Scientist: The target is molybdenum cofactor biosynthesis protein MoaE: MLVRIQEEPIDYNDLIEKMRNESVGAIVSFLGTVRNTSADIRVSGLEYSSYSEMALRMMGEIAGEAVKRFGITDYAIVHRIGRLGLKEDSVAVCVASPHRREGFRACEFIIDSIKEKVPIWKKDIAENGEEKWRN

The starting binder is a nanobody: EVQLVESGGGVVQPGGSLRLSCVASRIIDSLDFAAWYRQTPGNQRDWLATINPRGSTFYADSVKGRFTVSRDNAKNTVYLQMNSLRPEDTALYYCRDLKGGYWGQGTLVTVSS

With each chain numbered sequentially, where does it sit?

Colleague: Across the target's helical residues M54, R57, M58, E61, E116 and K117, loop residues Y51, V118 and P119, and strand residue W121. All structures and binding effects here are computed, with nothing measured. Each variant builds on the incumbent, the best design so far.

Scientist: The binder's F58, in CDR2, lies against target M54, R57, M58 and E61. Does F58Y raise, lower or preserve binding?

Colleague: It sharply lowers predicted binding. No reliable pose emerges, so the contacts can't explain why an added hydroxyl costs so much.

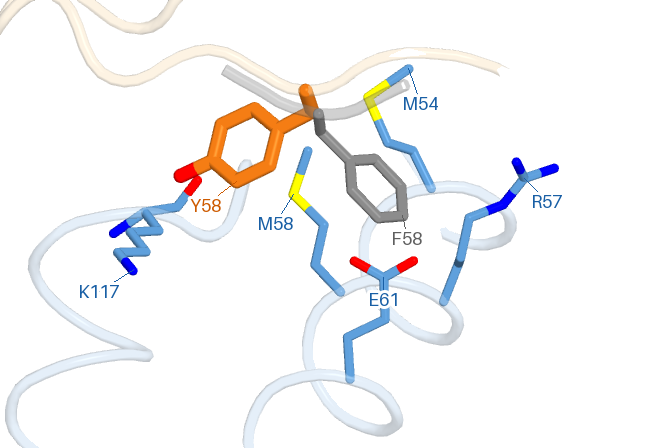
F58Y near target M54, R57, M58 and E61, with the old side chain gray, the new one orange and target residues blue. These views use one predicted model apiece and draw its polar contacts as dashes; the text follows the consensus of the predictions, so the two can differ.

Scientist: Binder K99, in CDR3, rests on target W121. What does K99M do to complex formation?

Colleague: It is predicted to be strongly disfavoured. Methionine keeps a long chain and drops the charge, but without a dependable pose the cause is unclear.

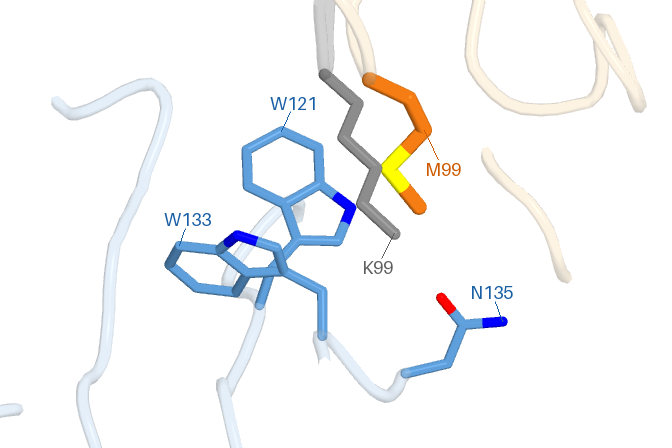
K99M laid onto the earlier pose, near target W121, W133 and N135.

Scientist: Binder D32, in CDR1, hydrogen-bonds to target W121. How does D32Y affect binding?

Colleague: It badly erodes predicted binding, leaving the placement uncertain. A bulky ring probably can't reproduce aspartate's short-range bond.

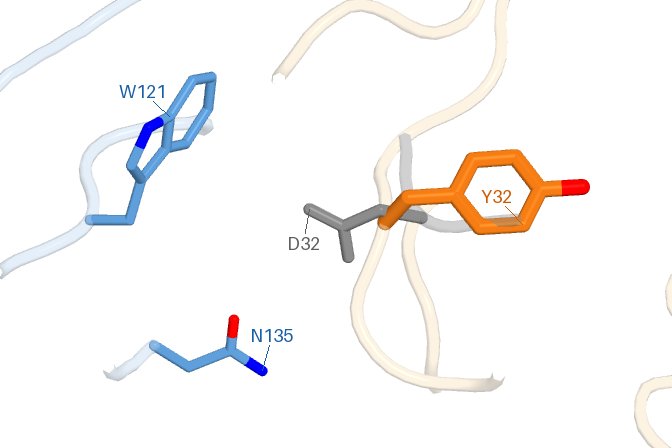
D32Y near target W121 and N135.

Scientist: Binder S56, in CDR2, grazes target K117. In CDR3, R96 hydrogen-bonds to target Y51, and K99 rests on W121. How does combining S56Y, R96K and K99M compare with the incumbent?

Colleague: It is predicted to bind better and becomes the incumbent. Y56 lies against target K117, K96 keeps the Y51 bond, and M99 stays on W121. Binder L98 gains target M54, while binder T50 loses target M58. The new ring may add useful packing, but no single change can take credit, and K99M alone fares poorly.

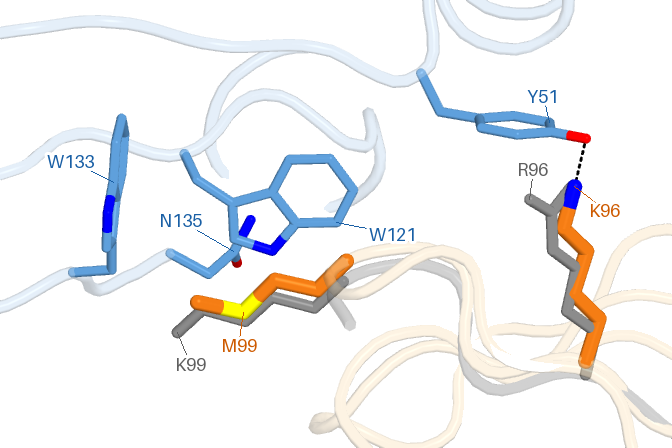
K99M and R96K near target Y51, W121, W133 and N135.

Scientist: Binder F33, in CDR1, contacts target K117, V118, P119 and W121. In CDR2, F58 now rests on target M58, and Y59 brushes target R57. What about F33L, F58R and Y59W together?

Colleague: They greatly lower predicted binding, with no trustworthy pose. Removing two aromatic rings from the interface may be responsible, though the three effects can't be separated.

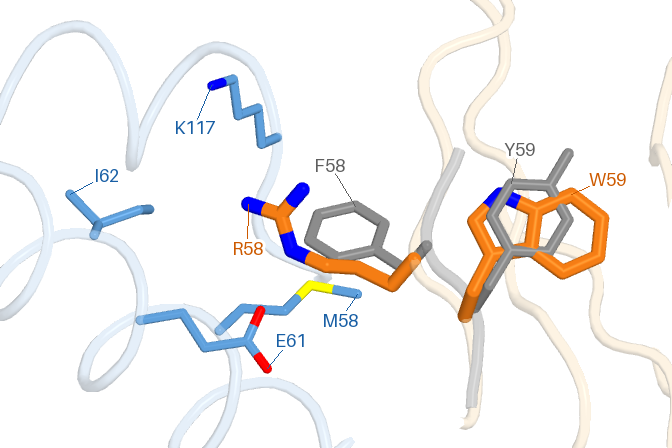
F58R and Y59W laid onto the earlier pose, near target M58, E61, I62 and K117.

Scientist: Binder M99 sits on target W121. Does M99A favour the complex?

Colleague: The prediction strongly disfavours it. A99 still touches W121, and binder Y56 even gains packing and a hydrogen bond with target E116. Those contacts don't explain the drop, though a methyl group presumably covers less of the tryptophan.

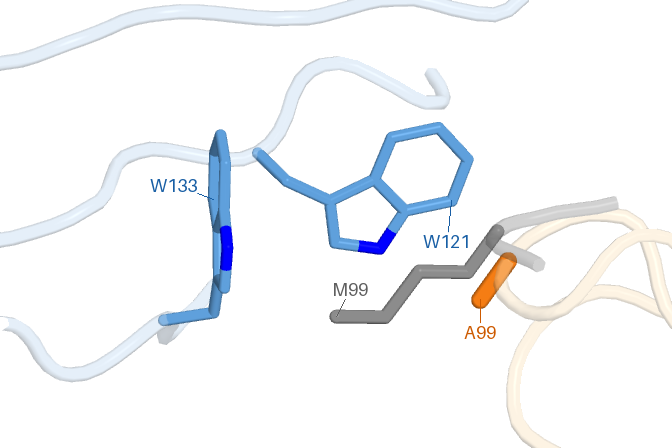
M99A near target W121 and W133.

Scientist: Binder D32 now both packs against and hydrogen-bonds to target W121. What does D32P do?

Colleague: It severely erodes modelled binding, and no clear pose remains. Proline lacks the carboxylate and may also distort the loop.

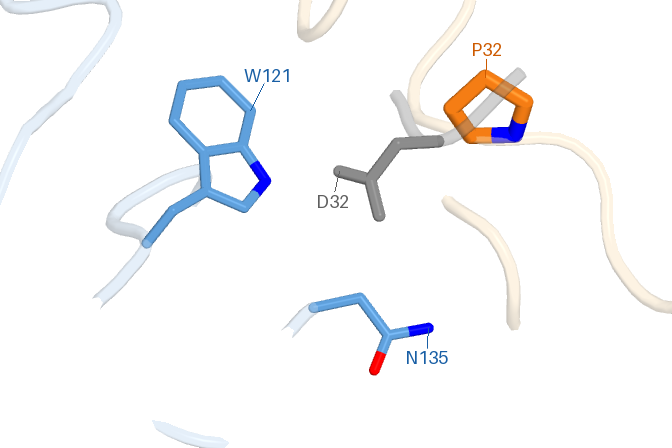
D32P near target W121 and N135.

Scientist: How does D32L, at that same W121 contact, compare?

Colleague: It is expected to bind far worse than the incumbent, without a settled pose. Leucine branches like aspartate but its side chain can't hydrogen-bond, suggesting that shape alone is insufficient.

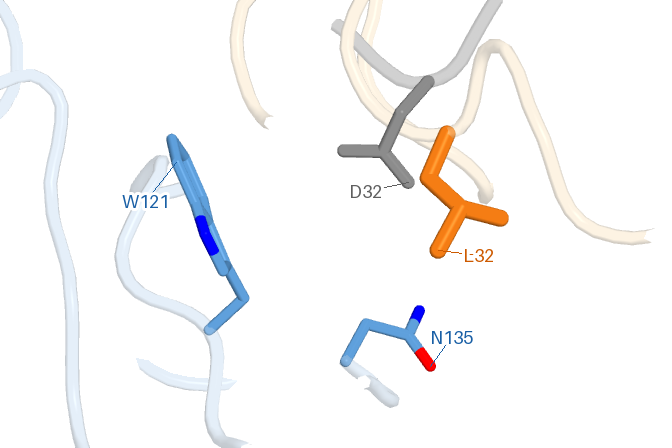
D32L near target W121 and N135.

Scientist: Back to binder F58, on target M58. Does F58N raise or lower binding?

Colleague: It lowers it steeply in the prediction, and the placement is unreliable. A small amide is probably a poor cover for methionine.

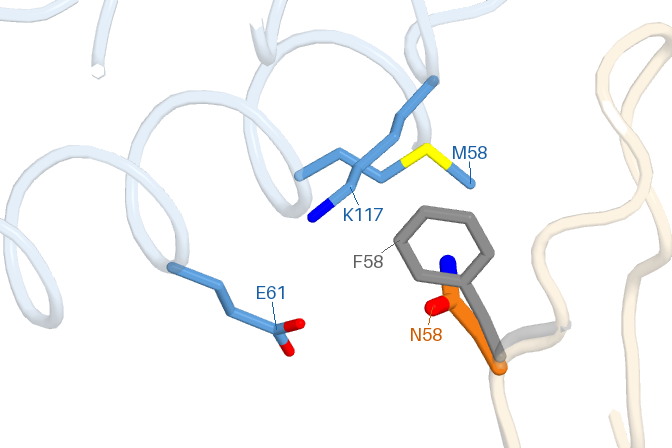
F58N laid onto the earlier pose, near target M58, E61 and K117.

Scientist: Binder F33 covers target K117, V118, P119 and W121. Binder R54, in CDR2, lies along target E116 and hydrogen-bonds to its backbone and to N135. Binder L98, in CDR3, touches target Y51 and M54. What follows from F33Y, R54F and L98I?

Colleague: Complex formation is predicted to be heavily disfavoured, with no credible pose. Phenylalanine can't make arginine's hydrogen bonds, but either other change could also contribute.

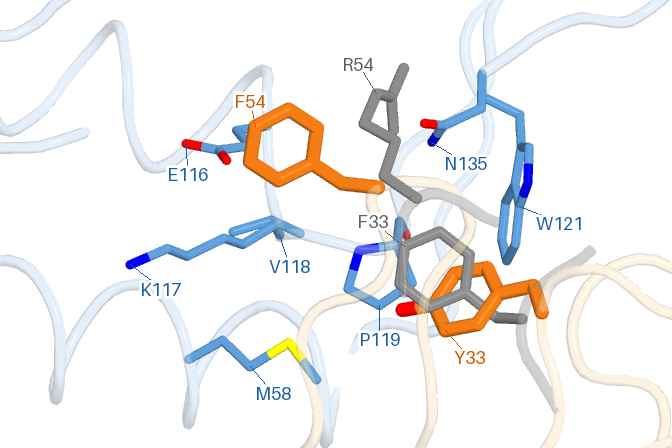
F33Y and R54F laid onto the earlier pose, near target M58, E116, K117, V118, P119, W121 and N135.

Scientist: What does R54S alone do, given that arginine's bonds to target E116 and N135?

Colleague: It erodes predicted binding. S54 makes no lasting target contact, and binder L98 loses target M54. Serine is probably too short to reach arginine's partners.

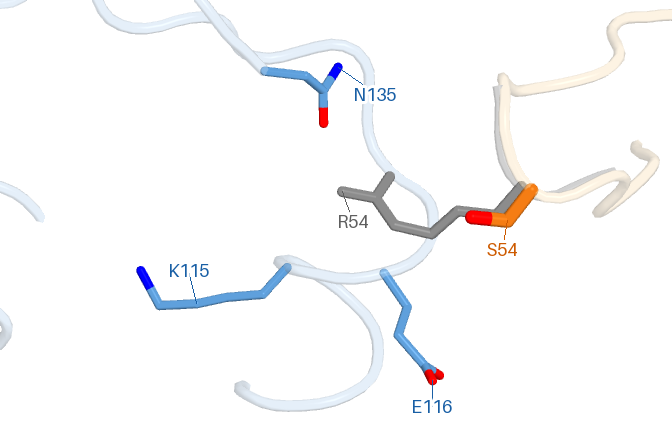
R54S near target K115, E116 and N135.

Scientist: And how does R54M, facing the same partners, compare with the incumbent?

Colleague: It is predicted to bind much worse, with no dependable pose. Length without arginine's charged, hydrogen-bonding tip seems inadequate.

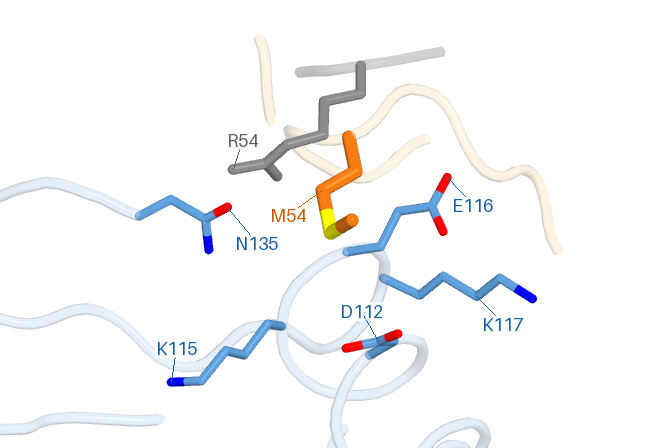
R54M laid onto the earlier pose, near target D112, K115, E116, K117 and N135.

Scientist: Binder L98 rests against target Y51 and M54. Does L98M preserve binding, raise it or lower it?

Colleague: It lowers computed binding by a wide margin. M98 keeps both contacts and adds target W121, so the contacts offer no explanation. Touching more residues needn't mean fitting better.

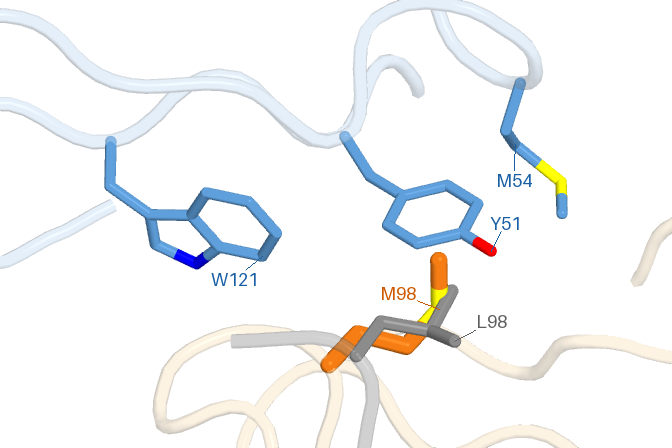
L98M near target Y51, M54 and W121.

Scientist: R54G removes the binder side chain that reaches target E116 and N135. How does the complex fare?

Colleague: Its formation is predicted to be disfavoured. G54 has no stable target contact, and the lost bonds are the likely cost. Like serine, glycine does less harm than methionine, perhaps because a gap is tolerated better than a buried or crowded mismatch.

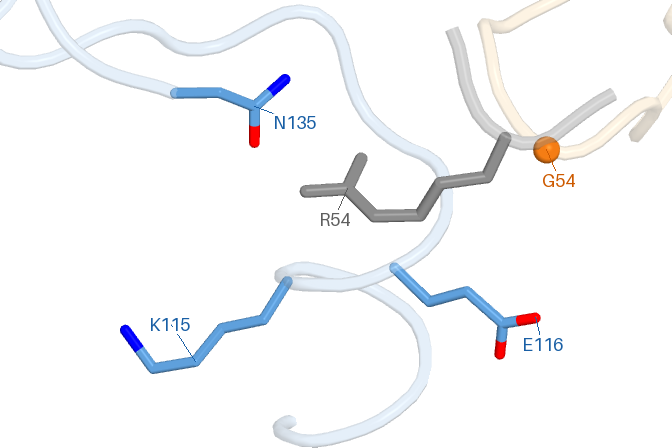
R54G near target K115, E116 and N135.

Scientist: Binder Y56 lies against target K117. What is the effect of Y56W?

Colleague: It greatly erodes expected binding, leaving the pose in doubt. The larger ring system may not fit there.

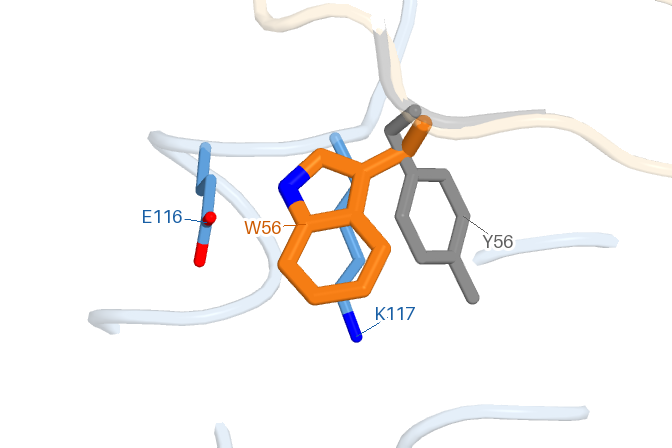
Y56W laid onto the earlier pose, near target E116 and K117.

Scientist: Binder T50, in CDR2, now touches target M54. How does T50L compare?

Colleague: It is predicted to bind better and becomes the incumbent. L50 reaches both target M54 and M58. Binder Y56 also gains target M58, while L98 loses target M54. A longer, nonpolar side chain plausibly suits the two methionines better than threonine does.

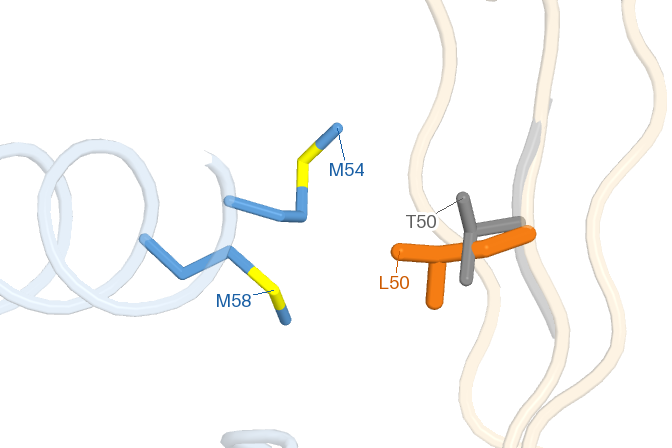
T50L near target M54 and M58.

Scientist: In this incumbent, binder F58 contacts target M54, R57, M58 and E61. Does F58Y raise or lower binding here?

Colleague: It raises predicted binding and is kept. Y58 loses target R57, retains the other contacts and adds a hydrogen bond to E61, the likely gain. The same change fares very badly in the starting design, so the intervening changes may help position the hydroxyl.

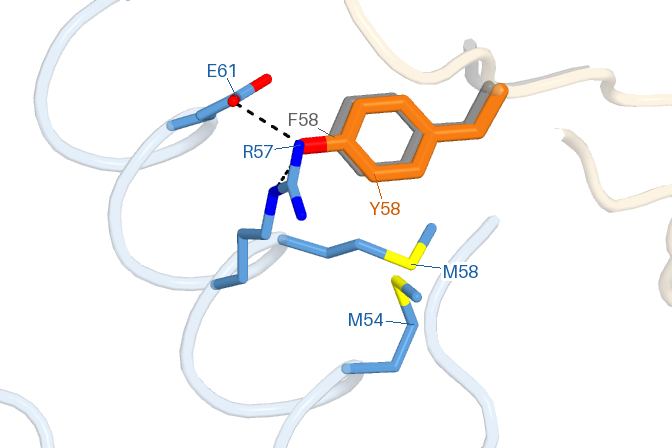
F58Y near target M54, R57, M58 and E61.

Scientist: Which design is best overall?

Colleague: That one, carrying T50L, S56Y, F58Y, R96K and K99M. It has a confidently modelled interface and is predicted to bind far better than the start: EVQLVESGGGVVQPGGSLRLSCVASRIIDSLDFAAWYRQTPGNQRDWLALINPRGYTYYADSVKGRFTVSRDNAKNTVYLQMNSLRPEDTALYYCKDLMGGYWGQGTLVTVSS

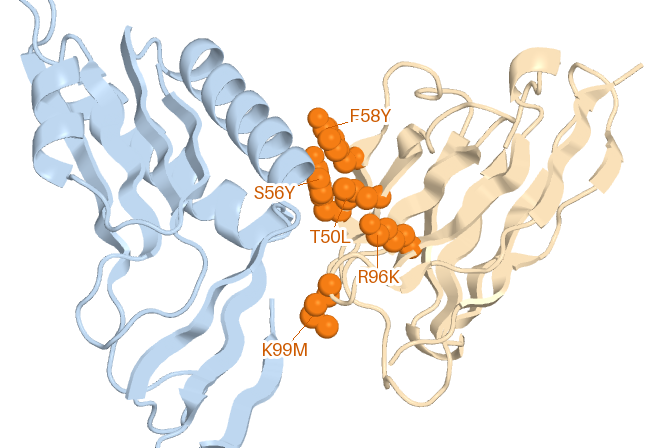
The final complex, with the target pale blue, the binder pale orange and side chains that differ from the start as orange spheres.

Scientist: So what does this target want from a binder?

Colleague: The predictions favour nonpolar cover for target M54 and M58, supplied by binder L50, Y56, Y58 and framework W47. Tyrosine at 58 also bonds to target E61, but it helps only with the other changes present.

Around target W121, they favour the binder's small, polar D32, leucine at 98 and methionine over alanine at 99. Binder F33 spans the neighbouring K117, V118 and P119 too, though it is never changed alone. Polar anchors complete the interface: binder N52 and R54 bond to target E116's backbone, R54 also to N135, and Y37 and K96 to target Y51.

The predictions argue against replacing binder D32 or R54, and against tryptophan at 56, asparagine at 58 or methionine at 98. They favour judging each change together with its neighbours, since the same side chain can help one design and harm another.